Biochemist: The target is a PaaI family thioesterase from a Syntrophomonadaceae bacterium, possibly one domain of it: MSEIENRGLEEELFNVLVEHNLQAPFYNMLGLKPTGLGKGWARYSLTLNRQHCNAQGIPHGGVIATMADTAMGNALGTMGIRPLTAELTLHLINSPQVGAQVVVEAEVVSTGSRLGFTKAIVTCEGRIVATAQGCFVNAGPVGP
The starting binder is a nanobody: EVQLVESGGGLVQAGGSLRLSCVASGITYGLLDAAWYRQPPGNERDWVATISLLKEHYADSVKGRFTVSRDNAKNTLYLQMNSLEPEDTATYYCWDFDRKIWGQGTLVTVSS

A model of the two together, with the target as the first chain:
């Protein structure tokens, strides 16, 4: 219940976004969990396990990309915008270890009637795992 | 043993200022996503302010009067409280989102 912090959103919008996140099949498959939502901002966590790894036992960069995409899209969601990913740029800097909790923060940089622009930073135990930026189509208002 | 210890609370007249500190000990990396909450007498704990890597957030009731900050070299979270009102009377707690721990609290009393 109190694991997802509301950092100043109207309660109705917060509840809609939480419900969408709890019902998201891909987030559930990965174990990707929202931990905070604020206006123009979102934070997620994921504890890495062997199911997140490539054949060599190294955490897959695609998991990190999914964390960034999710957080950036939901940061736009906190602005009332339903986002569709148009572009995602990811720089993978340090590989996190299996068993570690990885955290992503995202914030909205700019929004317009057609597009939203975001950035994200992914960390693990204080070290930078990745940086990202994204461009999203504004597909209309967030709704139930 | 990771511990958060708040200090700086006390009695202040309305319109006054206080600076709260929350010192983290036993940590291997700094307070990256941390918050201040407050619990008014006989009420539930309310969110006040959060500082993360990218952004600071404030409850509407404290916007413009309170400023959250941190000093990573000292593993310390701060809350600067200006223009205090009697409604700000509460026990103030710090919270670490990564480690999911609370401090013990520091009491702030604002008299009219």
């Amino acid at each position: 219940m109190s694991e997802i912090e509301n950092r100043g959103l109207e309660e109705e919008l917060f509840n809609v976004l939480v419900e969408h996140n709890l019902q998201a099949p891909f987030y559930n498959m990965l174990g990707l969990k929202p931990t905070g939502l604020g206006k123009g901002w979102a934070r997620y966590s994921l504890t890495l396990n062997r199911q997140h790894c490539n054949a060599q036992g190294i955490p897959h960069g695609g998991v990190i990309a999914t964390m960034a995409d999710t957080a950036m899209g939901n940061a736009l969601g906190t602005m009332g915008i339903r986002p569709l990913t148009a572009e995602l740029t990811l720089h993978l800097i340090n590989s996190p270890q299996v068993g570690a909790q990885v955290v992503v923060e995202a914030e909205v940089v700019s929004t317009g009637s057609r597009l939203g622009f975001t950035k994200a930073i992914v960390t693990c135990e204080g070290r930078i795992v990745a940086t990202a930026q994204g461009c999203f189509v504004n597909a209309g208002p967030v709704g139930p | 043993e990771v511990q958060l210890v708040e200090s700086g609370g006390g009695l202040v007249q309305a319109g006054g200022s206080l600076r709260l500190s929350c010192v983290a000990s036993g940590i291997t990396y700094g307070l990256l996503d941390a918050a201040w909450y407050r619990q008014p007498p006989g009420n539930e704990r309310d969110w006040v302010a959060t500082i993360s890597l990218l952004k600071e957030h404030y409850a509407d009731s404290v916007k413009g009067r309170f400023t959250v900050s941190r000093d990573n070299a000292k593993n310390t979270l701060y809350l600067q409280m200006n223009s205090l009102e009697p409604e700000d009377t509460a026990t103030y707690y710090c919270w670490d989102f990564d480690r999911k721990i609370w401090g013990q609290g520091t009491l702030v009393t604002v008299s009219s």

Biochemist: Both chains are numbered sequentially from their first residue, so antibody numbering schemes don't apply. Where does the binder sit?

Structural biologist: On a mixed patch of the target. Strands supply T35, W41, R43, V103, E105, A106, E107 and I121; loops supply E5, R7, K39, E125 and G126. In the starting model, the binder's L54 lies across E105, A106, E107 and I121, its D33 forms salt bridges with R7 and R43, and its F97 rests on E5, R7 and R43. Every structure and binding outcome we discuss comes from a structure prediction model, not from an experiment.

Biochemist: Start in CDR1. Does Y29F make this a better binder?

Structural biologist: No, a much worse one, by prediction. Y29 packs against target E125 and G126, while F29 can't be placed reliably. The contacts don't explain so large a drop, since phenylalanine keeps the ring and Y29 shows no hydrogen bond to lose. The starting design stays the reference.

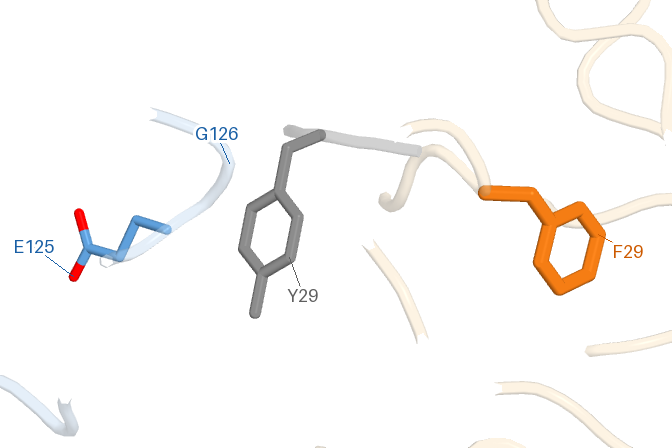
Y29F, with the old side chain in gray, the new one in orange and target residues E125 and G126 in blue. Each close-up shows one of several predicted models, with close polar atoms joined by dashes; the text counts only contacts that most of the models share.

Biochemist: Now CDR2, with K55D + H57Y. Does the pair undermine what the starting design already does well?

Structural biologist: Yes, it is predicted to undermine it badly. K55 packs on target W41, and H57 on R7, G38 and W41; neither new side chain gets a dependable position. Aspartate brings negative charge to a site that already holds E105 and E107, which may hurt, but the two replacements can't be separated. Neither is kept.

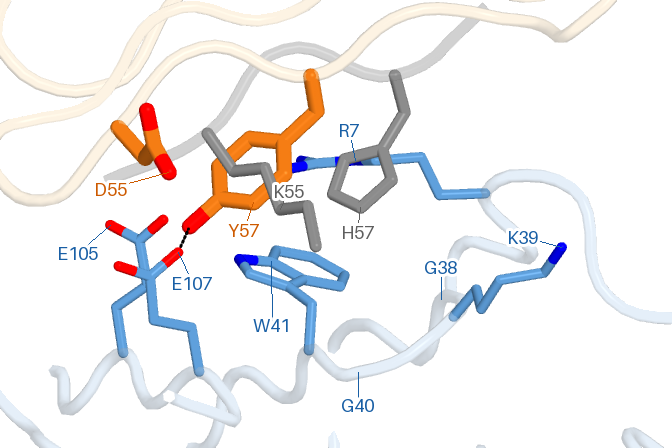
K55D + H57Y, with target residues R7, W41, E105 and E107 among those drawn.

Biochemist: In CDR3, does F97W leave the binding affinity intact?

Structural biologist: No, predicted affinity increases. F97 packs on target E5, R7 and R43. W97 packs on M1, E5 and R43 and adds a hydrogen bond to E5, probably because tryptophan has a polar group that phenylalanine lacks. Nearby, binder S52 gains a hydrogen bond to R7, while Y37 trades its bond to E5 for packing on M1. This mutant becomes the best design so far.

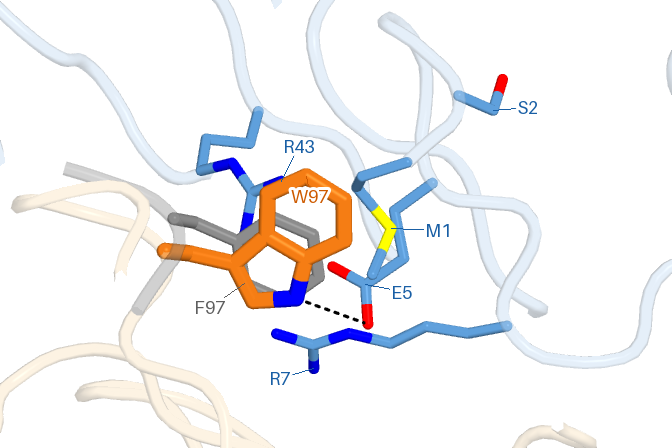
F97W, with target residues M1, E5, R7 and R43 among those drawn.

Biochemist: Building on W97, is S52Y + H57Q + W95M an upgrade?

Structural biologist: No, a steep downgrade in the predictions. S52 hydrogen-bonds to target R7 and E105, H57 bonds to R7 and the backbone of K39, and W95 packs on M1. None of the three replacements settles into a trustworthy position. Tyrosine is far bulkier than serine, which may be part of the trouble, though the blame can't be divided. The W97 design stands.

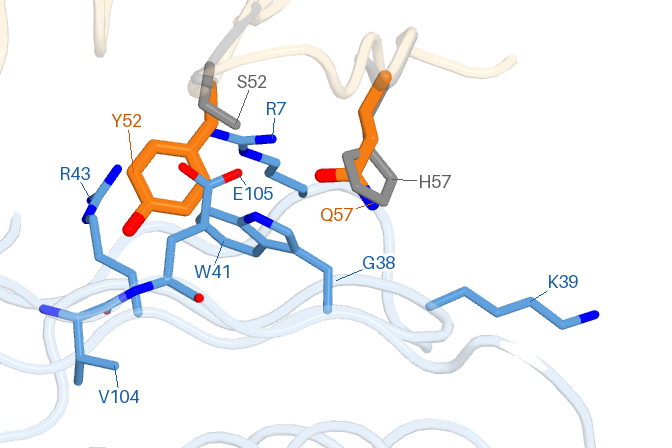
H57Q and S52Y, with target residues R7, K39, W41 and E105 among those drawn.

Biochemist: Does S52T + W97R make a better binder?

Structural biologist: No, a far worse one is expected. W97's packing on target M1, E5 and R43 and its bond to E5 are no longer seen, nor are S52's bonds to R7 and E105. Arginine at 97 puts positive charge near R43, a likely source of repulsion, but threonine's share is unknown. Both are dropped.

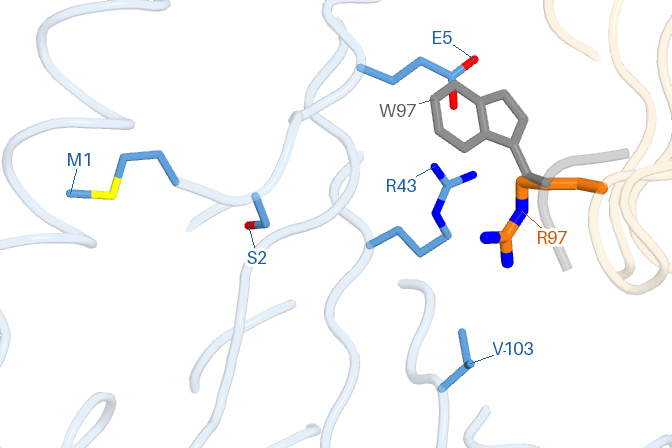
W97R, with target residues M1, E5, R43 and V103 among those drawn.

Biochemist: Does L54F, in the middle of CDR2, undermine what the best design so far does well?

Structural biologist: Yes, severely, according to the model. L54 packs on target E105, A106, E107 and I121, and its backbone hydrogen-bonds to E105. With F54, no reliable placement remains. This is a single replacement, so the loss belongs to it; phenylalanine's larger, rigid ring probably doesn't fit where leucine does. L54 stays.

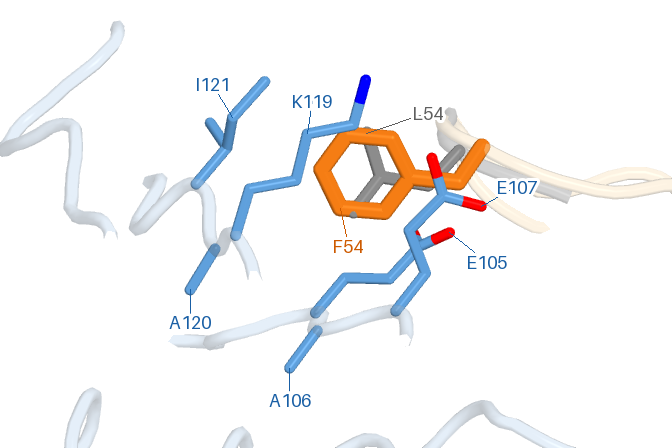
L54F, with target residues E105, A106, E107 and I121 among those drawn.

Biochemist: Does S52G leave affinity intact?

Structural biologist: No, predicted affinity drops sharply. S52 hydrogen-bonds to target R7 and E105; G52 has only marginal contact with either. Glycine has no side chain to make those bonds, the likeliest reason for the loss. K55 picks up a bond to the backbone of K39, evidently too little to compensate. Serine is retained.

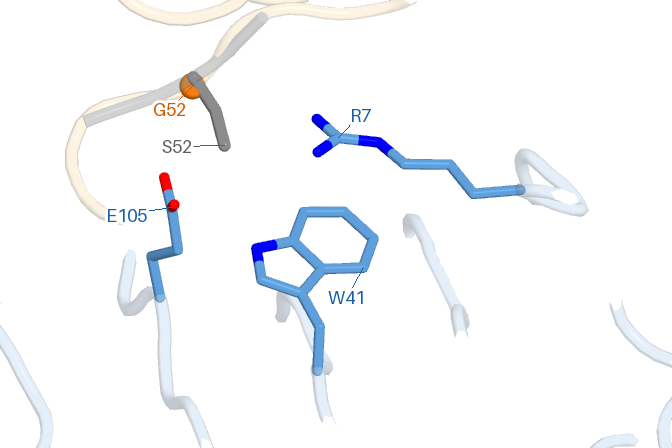
S52G, with target residues R7, W41 and E105.

Biochemist: Is Y29K + D33N + L53R an upgrade?

Structural biologist: No, a large downgrade, as modelled. Y29 packs on target E125 and G126, D33 forms salt bridges with R7 and R43, and L53 packs on I121 while its backbone bonds to E105. All three new side chains lack a credible position. Asparagine has no charge with which to keep the salt bridges, a plausible contributor, but the mutant tests everything at once. The best design is unchanged.

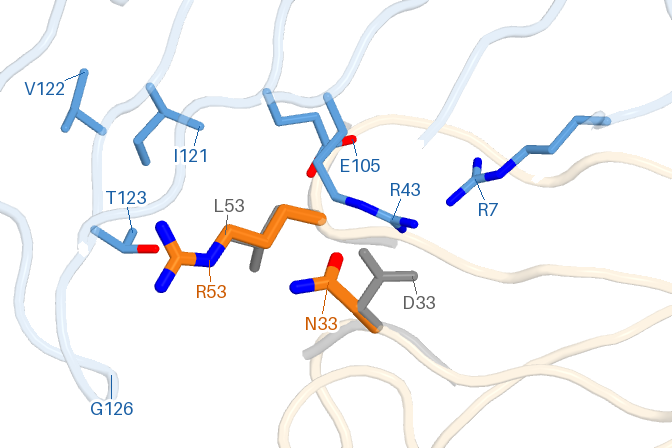
D33N and L53R, with target residues R7, R43, E105 and I121 among those drawn.

Biochemist: Does S52M + L53F + L54I make a better binder?

Structural biologist: No, a much worse one is predicted. The serine's bonds to target R7 and E105 and both leucines' contacts around E105 and I121 all lose their dependable placement. Methionine is a poor stand-in for serine's hydrogen bonding, which may matter here, but no single replacement can be blamed. None carries forward.

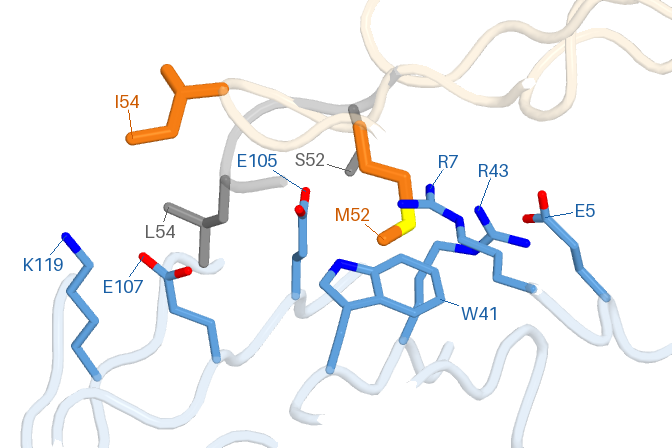
L54I and S52M, with target residues R7, W41, E105 and E107 among those drawn.

Biochemist: Does Y29W + L53T + L54I undermine the best design so far?

Structural biologist: Yes, heavily, in the predictions. Y29's packing on target E125 and G126 disappears, along with the two leucines' hold on the E105 strand. Threonine is smaller and more polar than leucine, so it probably suits I121 less well, though the three effects are entangled. The W97 design remains.

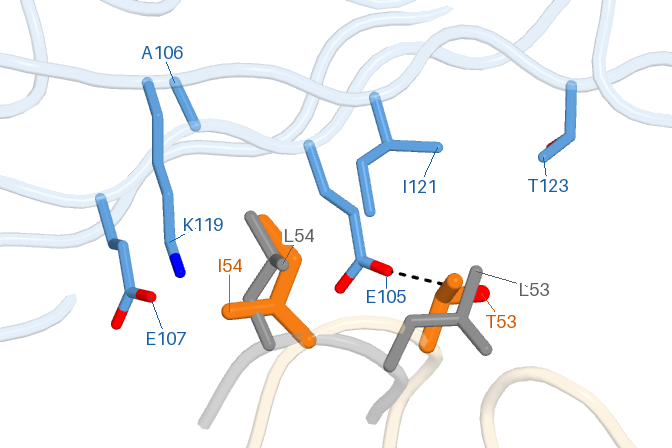
L54I and L53T, with target residues E105, A106, E107 and I121 among those drawn.

Biochemist: Does K55A + H57L leave affinity intact?

Structural biologist: No, a large drop is expected. In this design, K55 packs on target W41 and bonds to R7 through its backbone, while H57 packs on R7, G38 and W41 and hydrogen-bonds to R7 and the backbone of K39. Leucine's side chain can't make those bonds, a likely part of the cost. Neither replacement finds a firm position, and the pair is set aside.

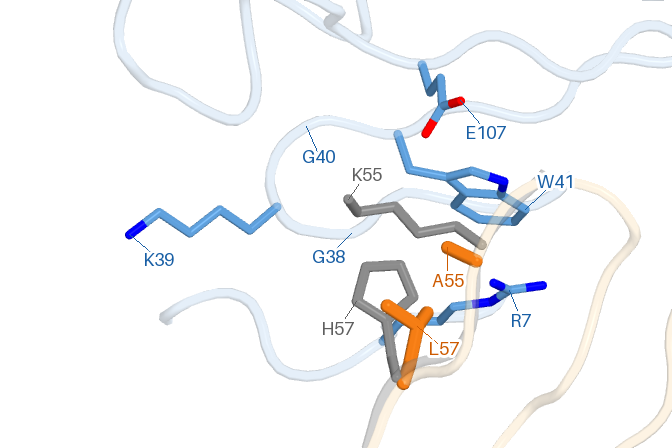
H57L and K55A, with target residues R7, K39, W41 and E107 among those drawn.

Biochemist: Is Y29Q + K55H + W97I an upgrade?

Structural biologist: No, a marked downgrade by prediction. Contacts to target E125 and G126, to W41, and to M1, E5 and R43 all become unreliable. Isoleucine offers neither tryptophan's aromatic surface nor its hydrogen bond to E5, which may weigh heavily, but the replacements came together. W97 stays.

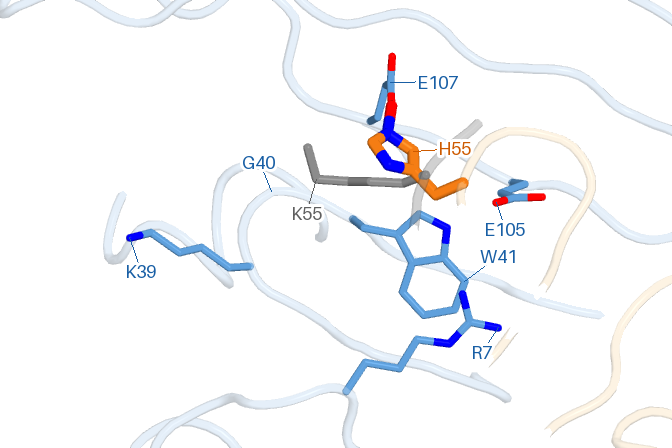
K55H, with target residues R7, W41, E105 and E107 among those drawn.

Biochemist: Does G30P + D98Y, spanning CDR1 and CDR3, make a better binder?

Structural biologist: Yes, a better one is predicted. Position 30 doesn't steadily touch the target before or after. D98 has no steady contact in this design either, but Y98 packs on V103 and hydrogen-bonds to T123, as an aromatic side chain with a hydroxyl plausibly can. W97 now reaches T35 and V103 too. Bonds from T50 to E5 and from S52 to R7 are lost. The new contacts favor Y98, but proline's share is untested. Both join the best design so far.

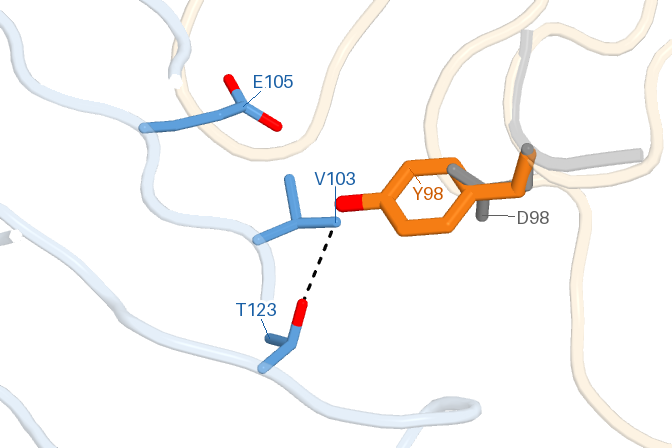
D98Y, with target residues V103, E105 and T123.

Biochemist: With Y98 in place, does W97Y undermine that design?

Structural biologist: Yes, predicted binding is worse, though this isn't a collapse. W97 packs on target T35, R43 and V103. Y97 keeps R43 and gains a hydrogen bond to T35, but loses the packing on V103. Tyrosine's smaller aromatic surface is the probable reason. Tryptophan is kept.

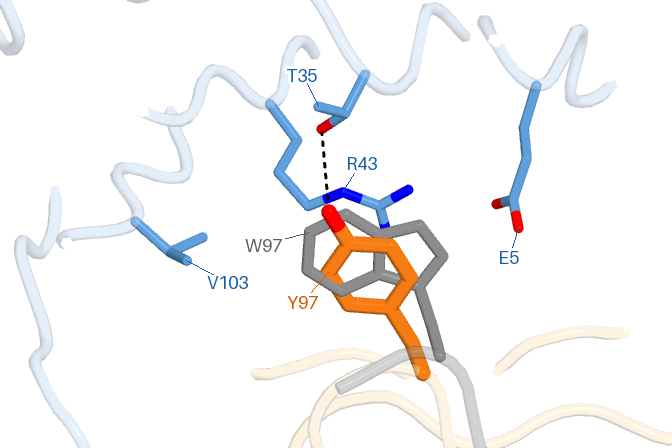
W97Y, with target residues E5, T35, R43 and V103.

Biochemist: Does Y29F + K55A + H57L leave affinity intact?

Structural biologist: No, predicted affinity increases. F29 still packs on target E125, A55 on W41, and L57 on R7 and W41. L32 gains G126 and Y37 a bond to R7, while D33 keeps its salt bridge to R43 but loses the one to R7. Y29F alone, and K55A + H57L as a pair, fared badly in earlier designs, so context matters. One possible reason is that H57 shows only packing here, leaving leucine no hydrogen bonds to forfeit. All three are carried forward, with credit shared.

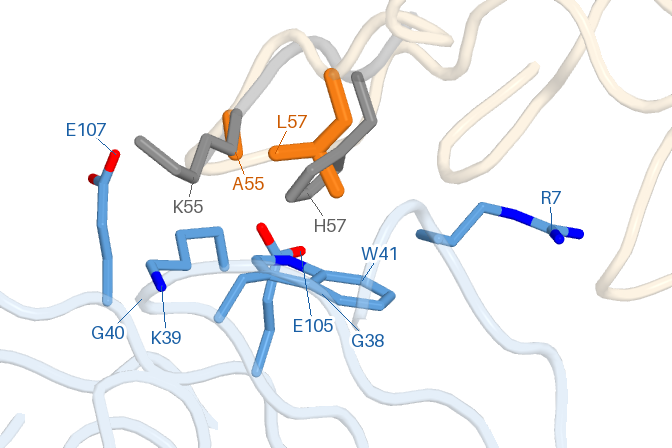
H57L and K55A, with target residues R7, K39, W41 and E105 among those drawn.

Biochemist: Is L53G an upgrade?

Structural biologist: No, a severe downgrade in the model. L53 packs on target I121, and its backbone bonds to E105; G53 has no reliable position. Glycine removes the nonpolar side chain that covers I121, probably a major cost. Leucine remains.

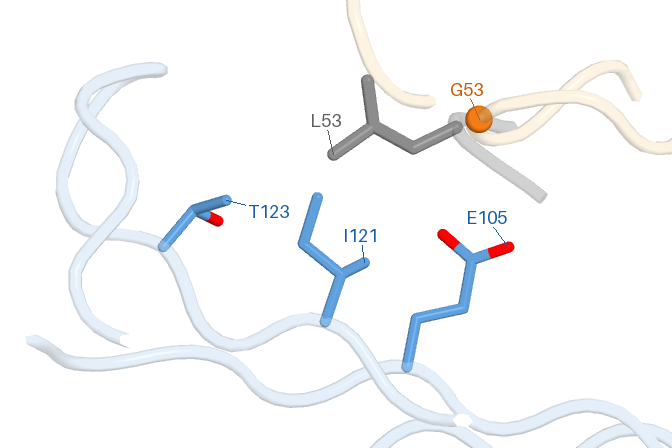
L53G, with target residues E105, I121 and T123.

Biochemist: Does A34M + S52G make a better binder?

Structural biologist: No, it's predicted to be no different. G52 gives up the serine's bonds to target W41 and E105, and A55 loses W41. In exchange, L32 packs on E125, L53 on T123 and L54 on A120; those nonpolar contacts may offset the loss. M34 itself doesn't steadily touch the target. Whether it helps, or this design simply tolerates G52 better than the earlier one, can't be told. The best design isn't replaced.

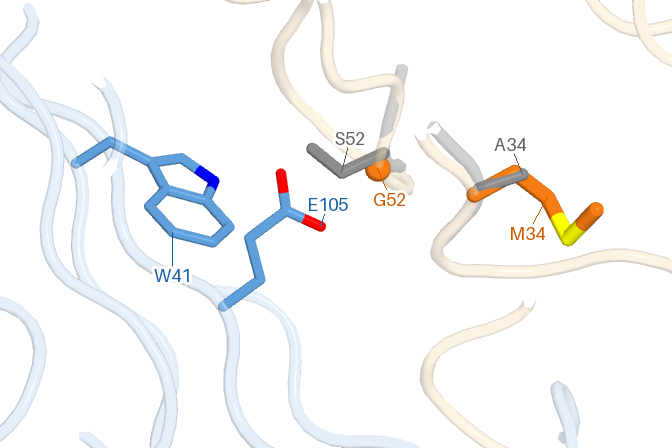
S52G and A34M, with target residues W41 and E105.

Biochemist: Does S52N + A55R + L57F undermine the best design so far?

Structural biologist: Yes, by a wide margin in the predictions. N52 still bonds to target E105, and F57 still packs on R7 and W41. R55, however, swaps its packing on W41 for a bond to the backbone of K39, and the backbones of L53 and L54 lose their bonds to E105. Three larger side chains may crowd the loop, though which matters most is unresolved. None is adopted.

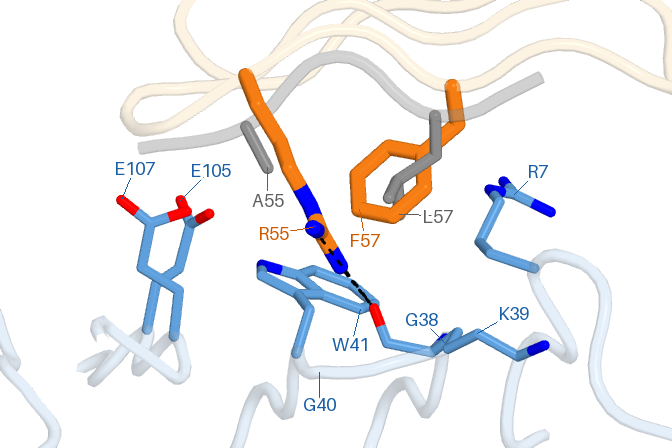
A55R and L57F, with target residues R7, K39, W41 and E105 among those drawn.

Biochemist: So which design finishes as the best?

Structural biologist: The mutant that brought in F29, A55 and L57, on top of P30, W97 and Y98. It is predicted to bind far better than the starting design, with a confidently modelled interface: EVQLVESGGGLVQAGGSLRLSCVASGITFPLLDAAWYRQPPGNERDWVATISLLAELYADSVKGRFTVSRDNAKNTLYLQMNSLEPEDTATYYCWDWYRKIWGQGTLVTVSS

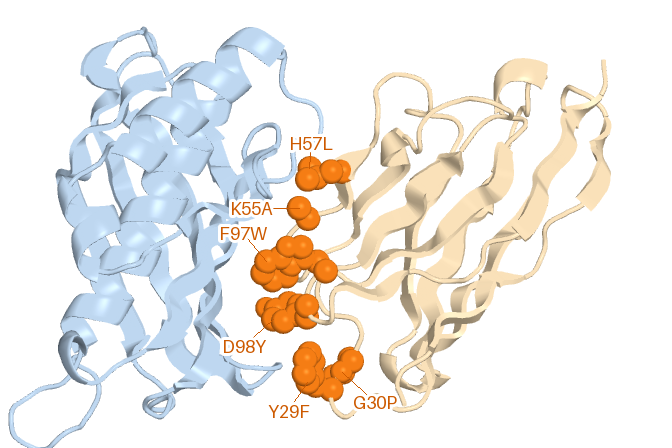
The whole final complex, with the target in pale blue, the binder in pale orange and the side chains that differ from the start as orange spheres.

Biochemist: What does this target want from a binder?

Structural biologist: The predictions favor leucine at 53 and 54, covering I121 and the strand around E105 while their backbones bond to E105. L53G and L54F each fail alone. Position 97 wants tryptophan: phenylalanine and tyrosine both rank lower in direct comparisons. Tyrosine at 98 looks useful against V103 and T123, although it arrived with P30.

At 33, keep an acid facing R43; asparagine was tried only in a losing group. At 52, small, polar serine is the safest choice, since glycine's cost varies with context and bulkier replacements appear only in losing groups. Alanine at 55 and leucine at 57 suit W41 in the final design, and phenylalanine at 29 suits E125, but these three succeed together and only in the later context. Avoid bulk at 54, lost side chains at 53, and, more tentatively, positive charge at 97 or negative charge at 55.